# Editing a nanobody against a winged helix-turn-helix regulator

The target is a winged helix-turn-helix transcriptional regulator from Nocardioides, or possibly one domain of it.

Target sequence: MIKVQNISLDPDTRRAWKGQDEVALSRKEFDLVHALITRAGDIVTRDELMRDVWHTSFWTSSKTIDVHLGWVRRKLGDDSRRPHLITTIRGKGLRFEKSEPAA

Starting nanobody, numbered sequentially rather than by an antibody scheme: EVQLVESGGGLVQAGGSLRLFCAASGFSVRYWNIAWLRQAPGKRREWVALIYYTGSTDYADSVKDRFTISRDNAKNTVSLQMNSLKPEDTAIYFCARKIGSEYDLWGQGTQVTVSS

In silico complex, binder last:
């Protein structure tokens, strides 16, 4: 089980939790969280995410990442305006935060 | 309950080869990023190689083209093939499970000694 902050992910069973509460993630939502949480604290680029989650090296838009991120944030209780779990680093990618950002 | 156990260390002559194994229990290596690190006497522990759960690999410059990290999902092991060994490769070798810039699980290490 991978655990960062109050999020737990079990890749063997494809199950996820926020604290003690299990969260139902779709296949792509799970794969997105998995790619980010194993690299917590690092920026994962949009190119890496399209390759690793959507299995494509060719795209004209990575908007599918943003759509799935919005769904993941809602399900995990992350705020899209001031996220504490997954931060968008404009022009670079996404970062799963190792700990809550300072106020 | 979760653990990593290294094996395969020993004494080998310079120019020789050795294969290290890292056996995982309590979790499946196929979903995790696993690294090899080493620590020579009196030196800081240094990163050697990394295999991502996706299968991509990365190596320290000092071992590039001589060492190969690989994974056997059926046996739940990660291995390090070390070729063209040098006395400078003498160290205790550790496998570790990587999350971001940190390691949350370590093996006990296996000694590799390369004689001239």
């Amino acid at each position: 089980m991978i655990k960062v902050q109050n999020i737990s992910l079990d890749p063997d069973t494809r199950r996820a939790w926020k604290g003690q509460d299990e969260v139902a993630l779709s296949r792509k939502e799970f794969d997105l969280v998995h790619a980010l949480i194993t690299r917590a604290g690092d920026i994962v680029t949009r190119d890496e995410l399209m390759r690793d989650v959507w299995h494509t090296s060719f795209w004209t838009s990575s908007k599918t990442i943003d759509v799935h991120l919005g769904w993941v944030r809602r399900k995990l209780g992350d705020d899209s305006r001031r996220p504490h779990l997954i931060t968008t680093i404009r022009g670079k990618g996404l970062r799963f935060e190792k700990s809550e950002p300072a106020a | 309950e979760v653990q990593l156990v290294e094996s395969g260390g020993g004494l080998v002559q310079a120019g020789g080869s050795l294969r290290l194994f890292c056996a995982a229990s309590g979790f499946s290596v196929r979903y995790w990023n696993i690294a090899w690190l080493r620590q020579a006497p009196g030196k800081r522990r240094e990163w050697v190689a990394l295999i991502y759960y996706t299968g991509s690999t990365d190596y320290a410059d000092s071992v590039k083209d001589r060492f190969t990290i690989s994974r056997d999902n059926a046996k739940n092991t990660v291995s390090l093939q070390m070729n063209s060994l040098k006395p400078e490769d003498t160290a205790i070798y550790f496998c570790a499970r990587k999350i971001g810039s940190e390691y949350d699980l370590w093996g006990q290490g296996t000694q590799v000694t390369v004689s001239s």

Every structure and binding outcome here is computed, and none has been measured.

## Around the target's His34 and Thr38

The binder's Tyr53, in CDR2, rests against His34 and Ala35 on a target helix. What's the verdict on Tyr53Leu?

Very unfavourable, with much weaker predicted binding than the parent sequence, meaning the best design so far. The mutant cannot be placed reliably on the target. Leucine is hydrophobic but lacks tyrosine's flat ring and hydroxyl, which suggests that a greasy side chain alone is not enough here.

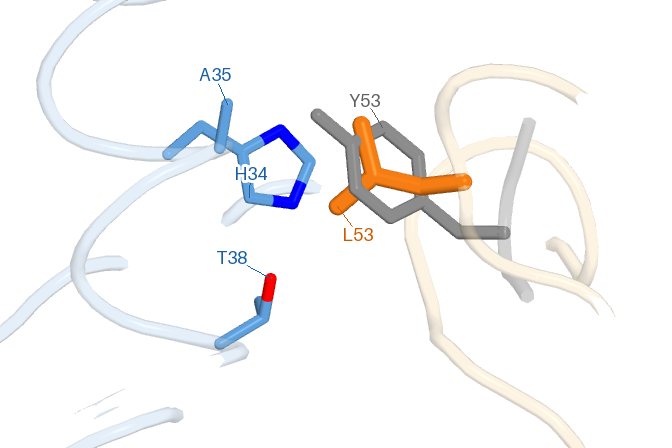
Tyr53Leu beside the target's His34, Ala35 and Thr38, with the old side chain gray, the new one orange and target residues blue. The close-ups each come from a single predicted structure, whose polar contacts are dashed; the description keeps to bonds found in a majority of the models.

In CDR1, Tyr31 lies against the target's Pro11, Asp12 and His34, with a backbone hydrogen bond to His34. The binder's Asn33 grazes the target's Thr38 and Arg39, and Gly100 in CDR3 hydrogen-bonds to Thr38, backbone to backbone. Would you expect Tyr31Ile, Asn33Ser and Gly100Asp together to destabilise the complex?

Yes, it is likely to be greatly destabilised, and no dependable binding mode emerges. Isoleucine may cover less surface than the ring, and aspartate may crowd the close backbone approach that glycine allows. The edits' separate effects are unknown.

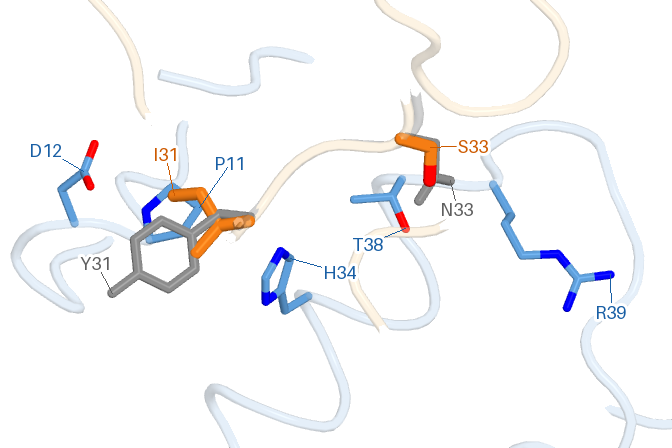
Tyr31Ile and Asn33Ser laid onto the parent's pose, near the target's Pro11, Asp12, His34, Thr38 and Arg39.

Tyr53His puts a different ring in place of the one lying on the target's His34 and Ala35. Is the binder weaker or stronger?

Weaker, by prediction, with an uncertain position on the target. The loss is smaller than with leucine, so a flat aromatic ring may preserve part of the fit, although histidine is shorter and more polar than tyrosine.

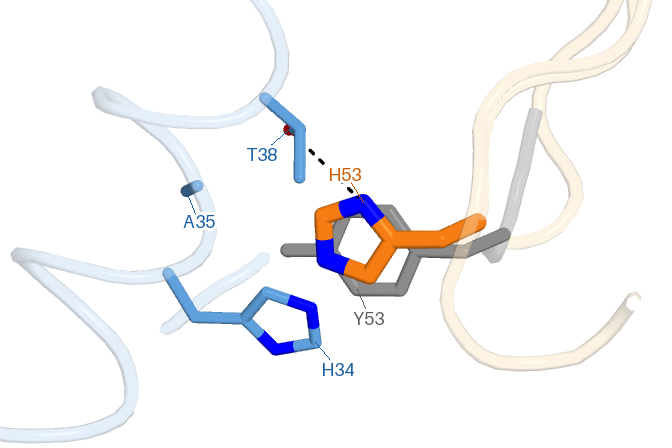
Tyr53His with the target's His34, Ala35 and Thr38.

The next mutant combines Tyr53Glu, at that same helix contact, with Ile99Tyr and Gly100Leu in CDR3. Ile99 brushes the target's Ile2, Val4, Ile37 and Thr38, while Gly100 makes the backbone bond to Thr38. How is binding affected?

Very negatively, in a prediction that settles on no clear arrangement. Glutamate puts a charge where a ring was packed, and both CDR3 edits add bulk close to the target. Any of these could be responsible.

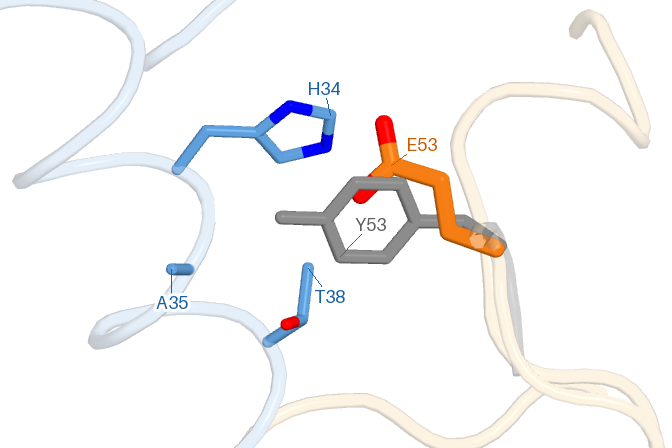
Tyr53Glu laid onto the parent's pose, beside the target's His34, Ala35 and Thr38.

The binder's Ser101 hydrogen-bonds to the target's Lys98, next to Gly100's bond with Thr38, while Tyr53 covers His34 and Ala35. Is a mutant with Tyr53Asn, Gly100Ser and Ser101Lys something I'd regret ordering, binding-wise?

Probably, as predicted binding gets far worse. There are no trustworthy new contacts to inspect. A lysine facing the target's Lys98 could be repelled, but losing the ring or the glycine might matter just as much.

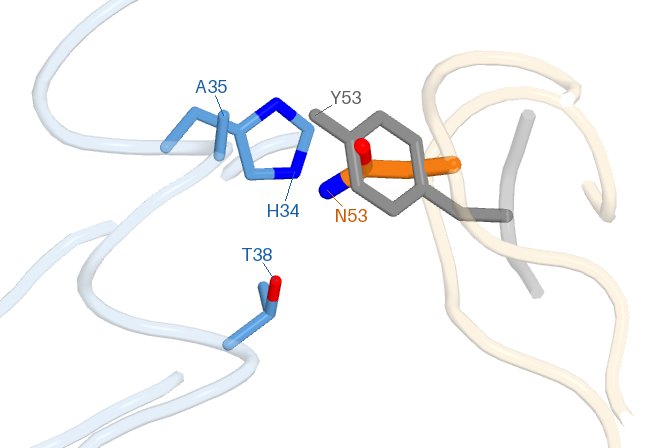
Tyr53Asn with the target's His34, Ala35 and Thr38.

Ser28 in CDR1 hydrogen-bonds to the target's Asp12. What's the verdict on Ser28Lys, combined with Tyr53Phe at the His34 and Ala35 contact and Ile99Phe at the light contact around the target's Ile2?

Strongly unfavourable: modelled binding is much weaker and the docking is unresolved. Lysine complements aspartate in charge, but may be too long to replace serine's short-range bond. Phenylalanine at binder position 53 removes only the hydroxyl, yet with two other edits present, this mutant cannot show what that group is worth.

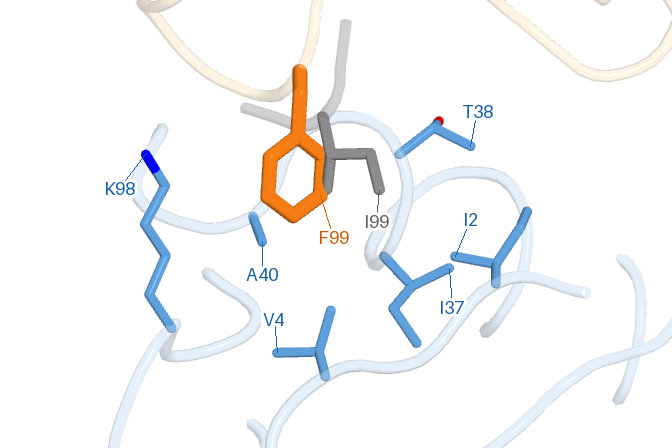
Ile99Phe among the target's Ile2, Val4, Ile37, Thr38, Ala40 and Lys98.

Now take Tyr31Asn, Asn33Gly and Gly100Asp. The original residues supply packing on the target's Pro11, Asp12 and His34, a faint touch on Thr38 and Arg39, and the backbone bond to Thr38, respectively. Would you expect these edits to destabilise the complex?

Yes, severely, according to a prediction that finds no convincing fit. As in the earlier mutant at these positions, the Tyr31 ring is gone and aspartate replaces Gly100. Either shared feature could explain both results, as could losing Asn33.

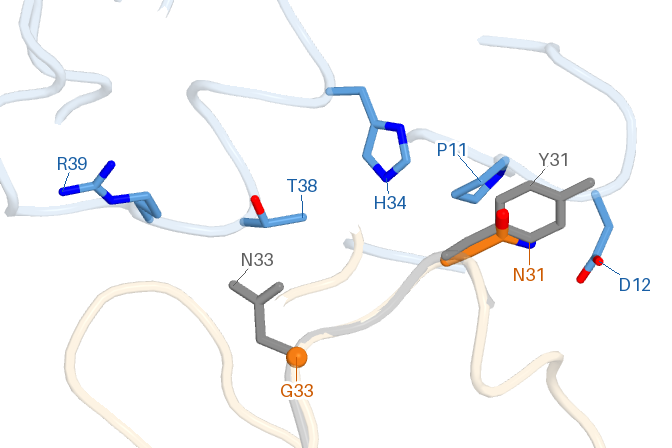
Tyr31Asn and Asn33Gly laid onto the parent's pose, near the target's Pro11, Asp12, His34, Thr38 and Arg39.

## The target's charged side chains

Thr54 in CDR2 sits against the target's Asp52, a helix residue. Weaker or stronger: the binder with Thr54His?

Much weaker, as computed, and its placement becomes unreliable. Histidine can in principle bond to aspartate, but its ring needs more room than threonine does. A plausible reading is that this position requires a small side chain.

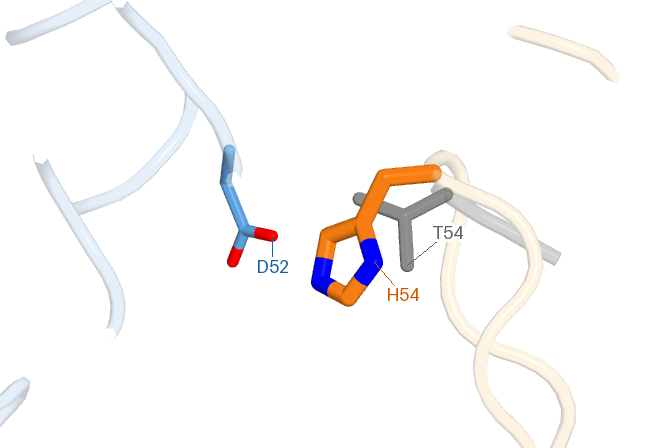
Thr54His beside the target's Asp52.

The binder's Phe27 only skims the target's Asp12, Tyr31 packs against Pro11, Asp12 and His34, and Glu102 in CDR3 forms a salt bridge with the target's Lys98. How is binding affected by Phe27Arg, Tyr31Ser and Glu102Tyr?

Predicted binding falls sharply, leaving no well-defined complex. The mutant gives up both a packing ring and a charge pair. Phenylalanine at position 27 also often supports the shape of CDR1, so the damage could be partly internal.

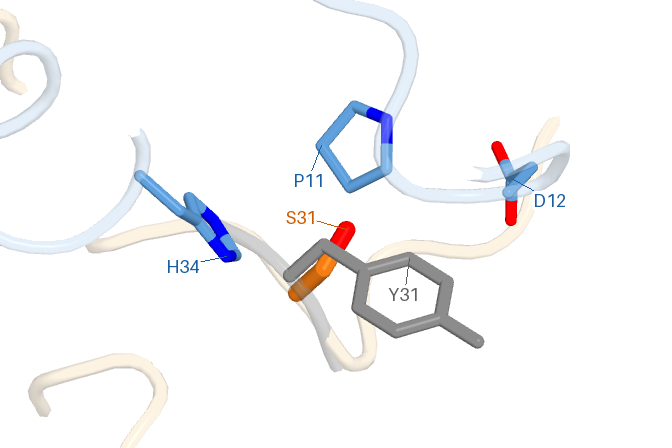
Tyr31Ser laid onto the parent's pose, with the target's Pro11, Asp12 and His34.

Ser101Gly removes the CDR3 side chain that hydrogen-bonds to the target's Lys98. Is it an edit I'd regret ordering?

Probably, since binding is expected to worsen, and the pose is in doubt. Glycine has no hydroxyl to offer the lysine. It also makes a second consecutive glycine, which may leave the loop too flexible.

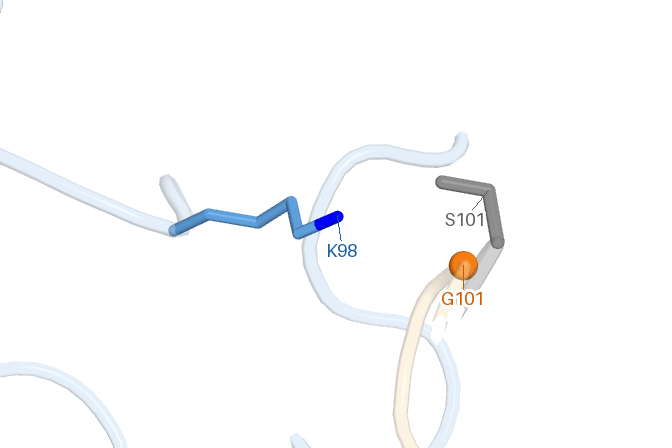
Ser101Gly next to the target's Lys98.

Tyr52 in CDR2 has no consistent contact with the target. The binder's Asn33 lightly touches the target's Thr38 and Arg39, and Thr54 leans on the target's Asp52. What's the verdict on Asn33Asp, Tyr52Arg and Thr54Ser?

Favourable: predicted binding improves, and this mutant becomes the parent sequence. The binder's new Arg52 forms a salt bridge with the target's Glu48 and packs against Arg39, despite their like charges. Ser54 stays against the target's Asp52 and adds a hydrogen bond to it, while Asp33 remains a marginal contact. Elsewhere, the binder's Trp32 gains a hydrogen bond to the target's Asp12, and Tyr31 stops packing on His34. Better pairing with the acidic residues is a likely reason for the gain, though no single edit can be credited.

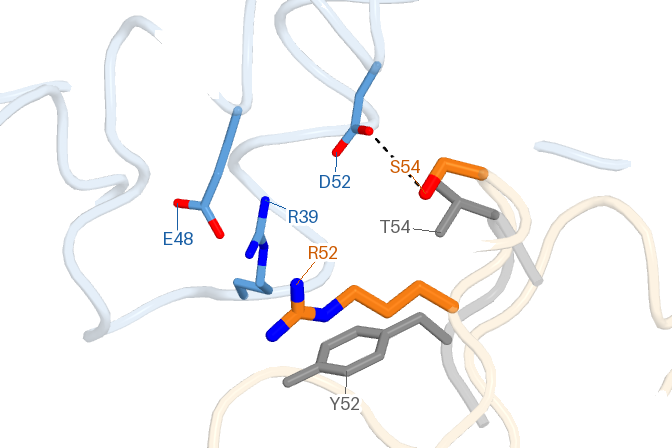
Tyr52Arg and Thr54Ser with the target's Arg39, Glu48 and Asp52.

## The target's N-terminal region and neighbouring helices

In this parent sequence, Arg52 pairs with the target's Glu48 and lies along Arg39, Ile99 packs against the target's Ile2, and Phe27 just reaches Asp12. Would you expect Phe27Tyr, Arg52Lys and Ile99Tyr to destabilise the complex?

Yes, it is likely to be far less stable, and no reliable pose remains. Lysine keeps the charge but lacks arginine's flat guanidinium group, which can stack on another arginine. Tyrosine may also be too bulky at position 99. Every mutant with a ring there has fared badly, though always alongside other edits.

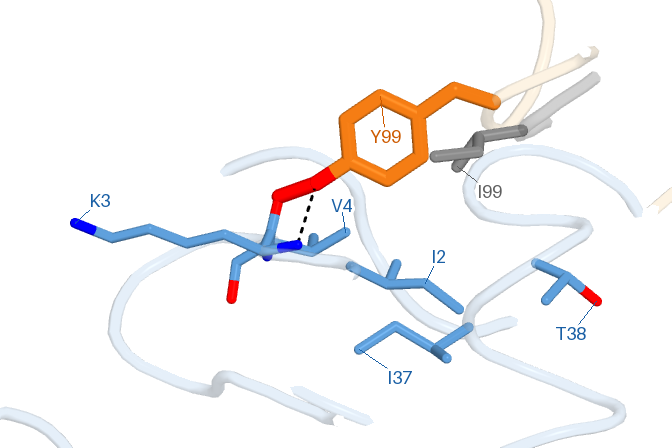
Ile99Tyr near the target's Ile2, Lys3, Val4, Ile37 and Thr38.

Trp32 in CDR1 spreads across the target's Met1, Ile2 and Pro11 and hydrogen-bonds to Asp12. Weaker or stronger: the binder with Trp32Leu?

Far weaker in the prediction, with no secure placement. Tryptophan combines a broad nonpolar face with a ring NH that can donate a hydrogen bond. Leucine has less surface and no side-chain donor, so it probably falls short in both roles.

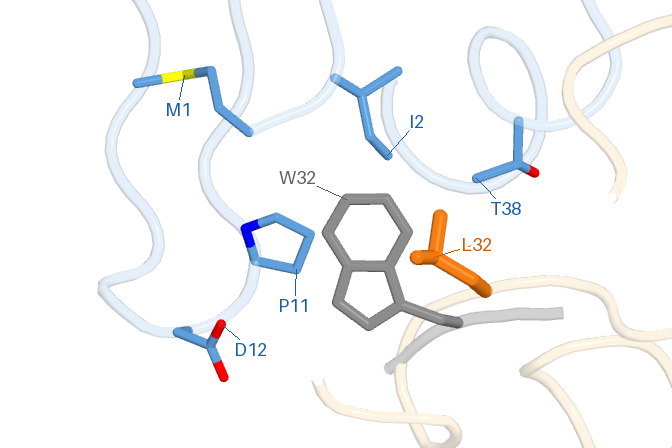
Trp32Leu with the target's Met1, Ile2, Pro11, Asp12 and Thr38.

Ser28 now bonds to the target's Asp12 through both backbone and side chain. The binder's Arg52 contacts Glu48 and Arg39, and Tyr53 still rests on His34 and Ala35. How is binding affected by Ser28Leu, Arg52Phe and Tyr53His?

Very badly, as modelled, and the new contacts cannot be established. Tyr53His was already unfavourable alone in the starting design. Removing the serine hydroxyl and the arginine's charge plausibly adds to that cost.

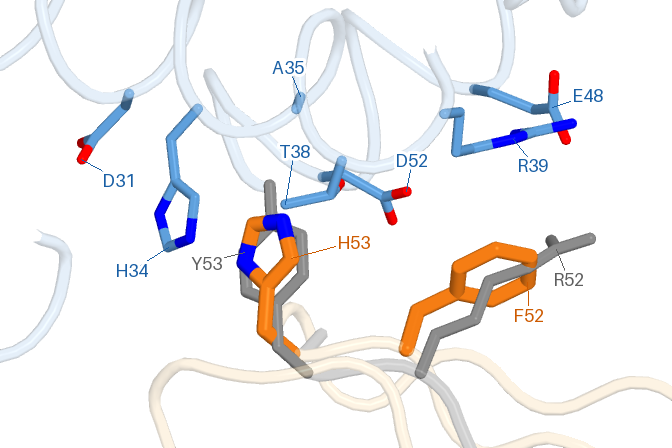
Tyr53His and Arg52Phe near the target's Asp31, His34, Ala35, Thr38, Arg39, Glu48 and Asp52.

Ser28Thr adds a methyl group to the serine whose backbone and side chain bond to the target's Asp12. Would I regret ordering it?

Probably, because predicted binding gets worse. Thr28 keeps the side-chain hydrogen bond to Asp12, but the backbone bond disappears. The branched side chain may shift the loop just enough to break it.

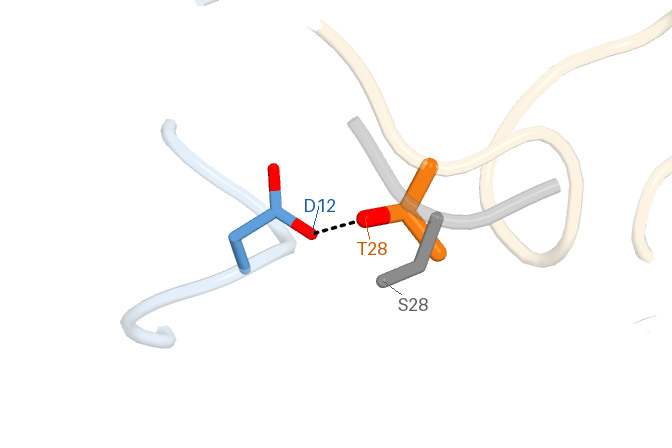
Ser28Thr beside the target's Asp12.

The binder's Ser54 touches and hydrogen-bonds to the target's Asp52, Tyr53 lies on His34 and Ala35, and Ile99 meets Ile2. What's the verdict on Tyr53Glu, Ser54Val and Ile99Met?

Highly unfavourable, with much weaker computed binding and no credible docking. Glutamate again replaces the ring, and valine has no hydroxyl for the aspartate. Methionine's own effect cannot be separated from these changes.

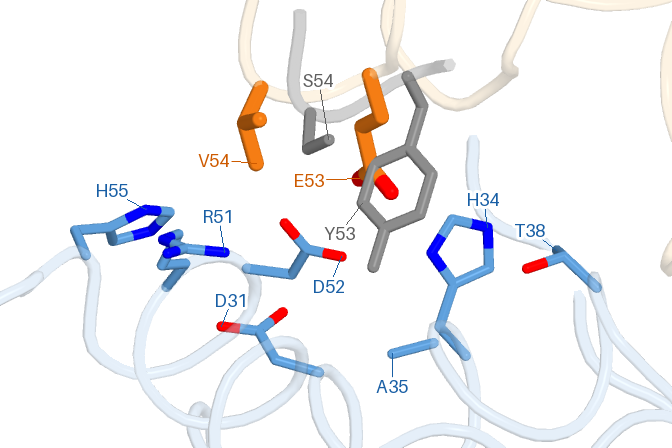
Tyr53Glu and Ser54Val near the target's Asp31, His34, Ala35, Thr38, Arg51, Asp52 and His55.

Ser56 in CDR2 makes no lasting contact with the target. Would you expect Ser56Arg to destabilise the complex?

No, the complex is likely stabilised, and the edit is kept. Arg56 packs against the target's Glu48 and forms salt bridges with both Glu48 and Asp52. It also comes close to the target's Arg39 and Arg51, but the attraction apparently outweighs that repulsion. Arginine's length probably lets it reach acidic groups that serine could not.

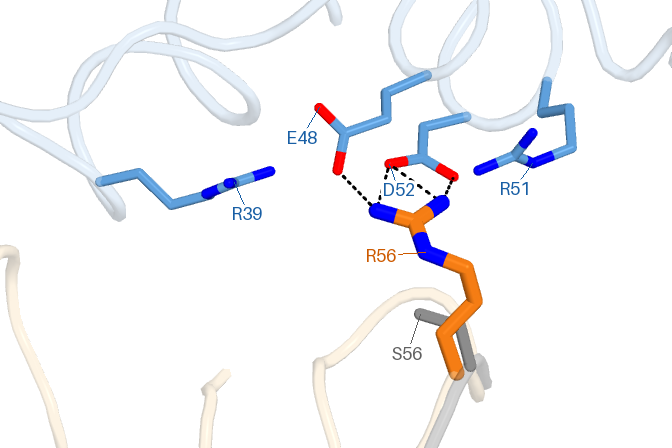
Ser56Arg among the target's Arg39, Glu48, Arg51 and Asp52.

## The whole interface

The best design carries Asn33Asp, Tyr52Arg, Thr54Ser and Ser56Arg. It is predicted to bind far better than the starting nanobody, with moderate confidence in the modelled interface.

Final sequence: EVQLVESGGGLVQAGGSLRLFCAASGFSVRYWDIAWLRQAPGKRREWVALIRYSGRTDYADSVKDRFTISRDNAKNTVSLQMNSLKPEDTAIYFCARKIGSEYDLWGQGTQVTVSS

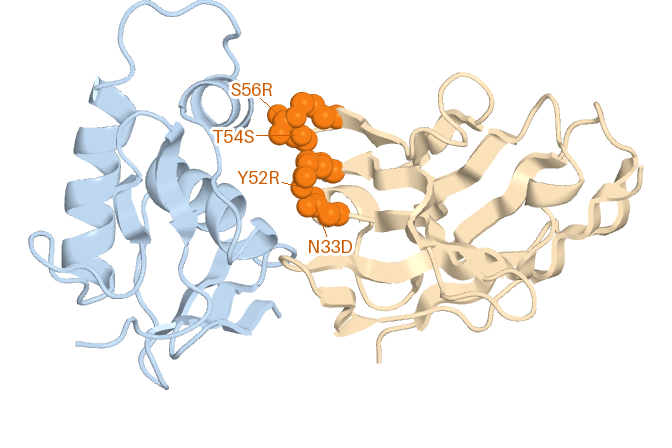
The final complex, with the target pale blue, the binder pale orange and side chains that differ from the start shown as orange spheres.

Some earlier contacts do not persist in this model. The binder's Arg52 still packs on the target's Arg39, but Arg56 now holds the salt bridge to Glu48. Ser54 touches the target's Asp52 without a hydrogen bond, and Glu102 no longer pairs with Lys98. Tyr53, meanwhile, also packs on the target's Thr38 and hydrogen-bonds to the backbone of Ala35.

The predictions favour aromatic side chains on the target's packing surfaces: Trp32 over Met1, Ile2 and Pro11, and Tyr53 against the helix bearing His34, Ala35 and Thr38. They favour small hydroxyl side chains at close polar contacts, with Ser28 at the target's Asp12 and Ser101 at Lys98. In CDR2, they favour a long positive side chain at position 56 reaching the target's Glu48 and Asp52, with a small residue at 54. Keeping the binder's Tyr31, Arg52, Ile99 and Gly100 also looks prudent, although these were only ever changed in combination.

The predictions argue against shrinking the rings at binder positions 32 and 53, adding bulk at 28 or 54, and removing the side chain at 101. The clearest predicted gain comes from leaving those contacts in place and extending a previously idle CDR2 position towards the target's acidic patch.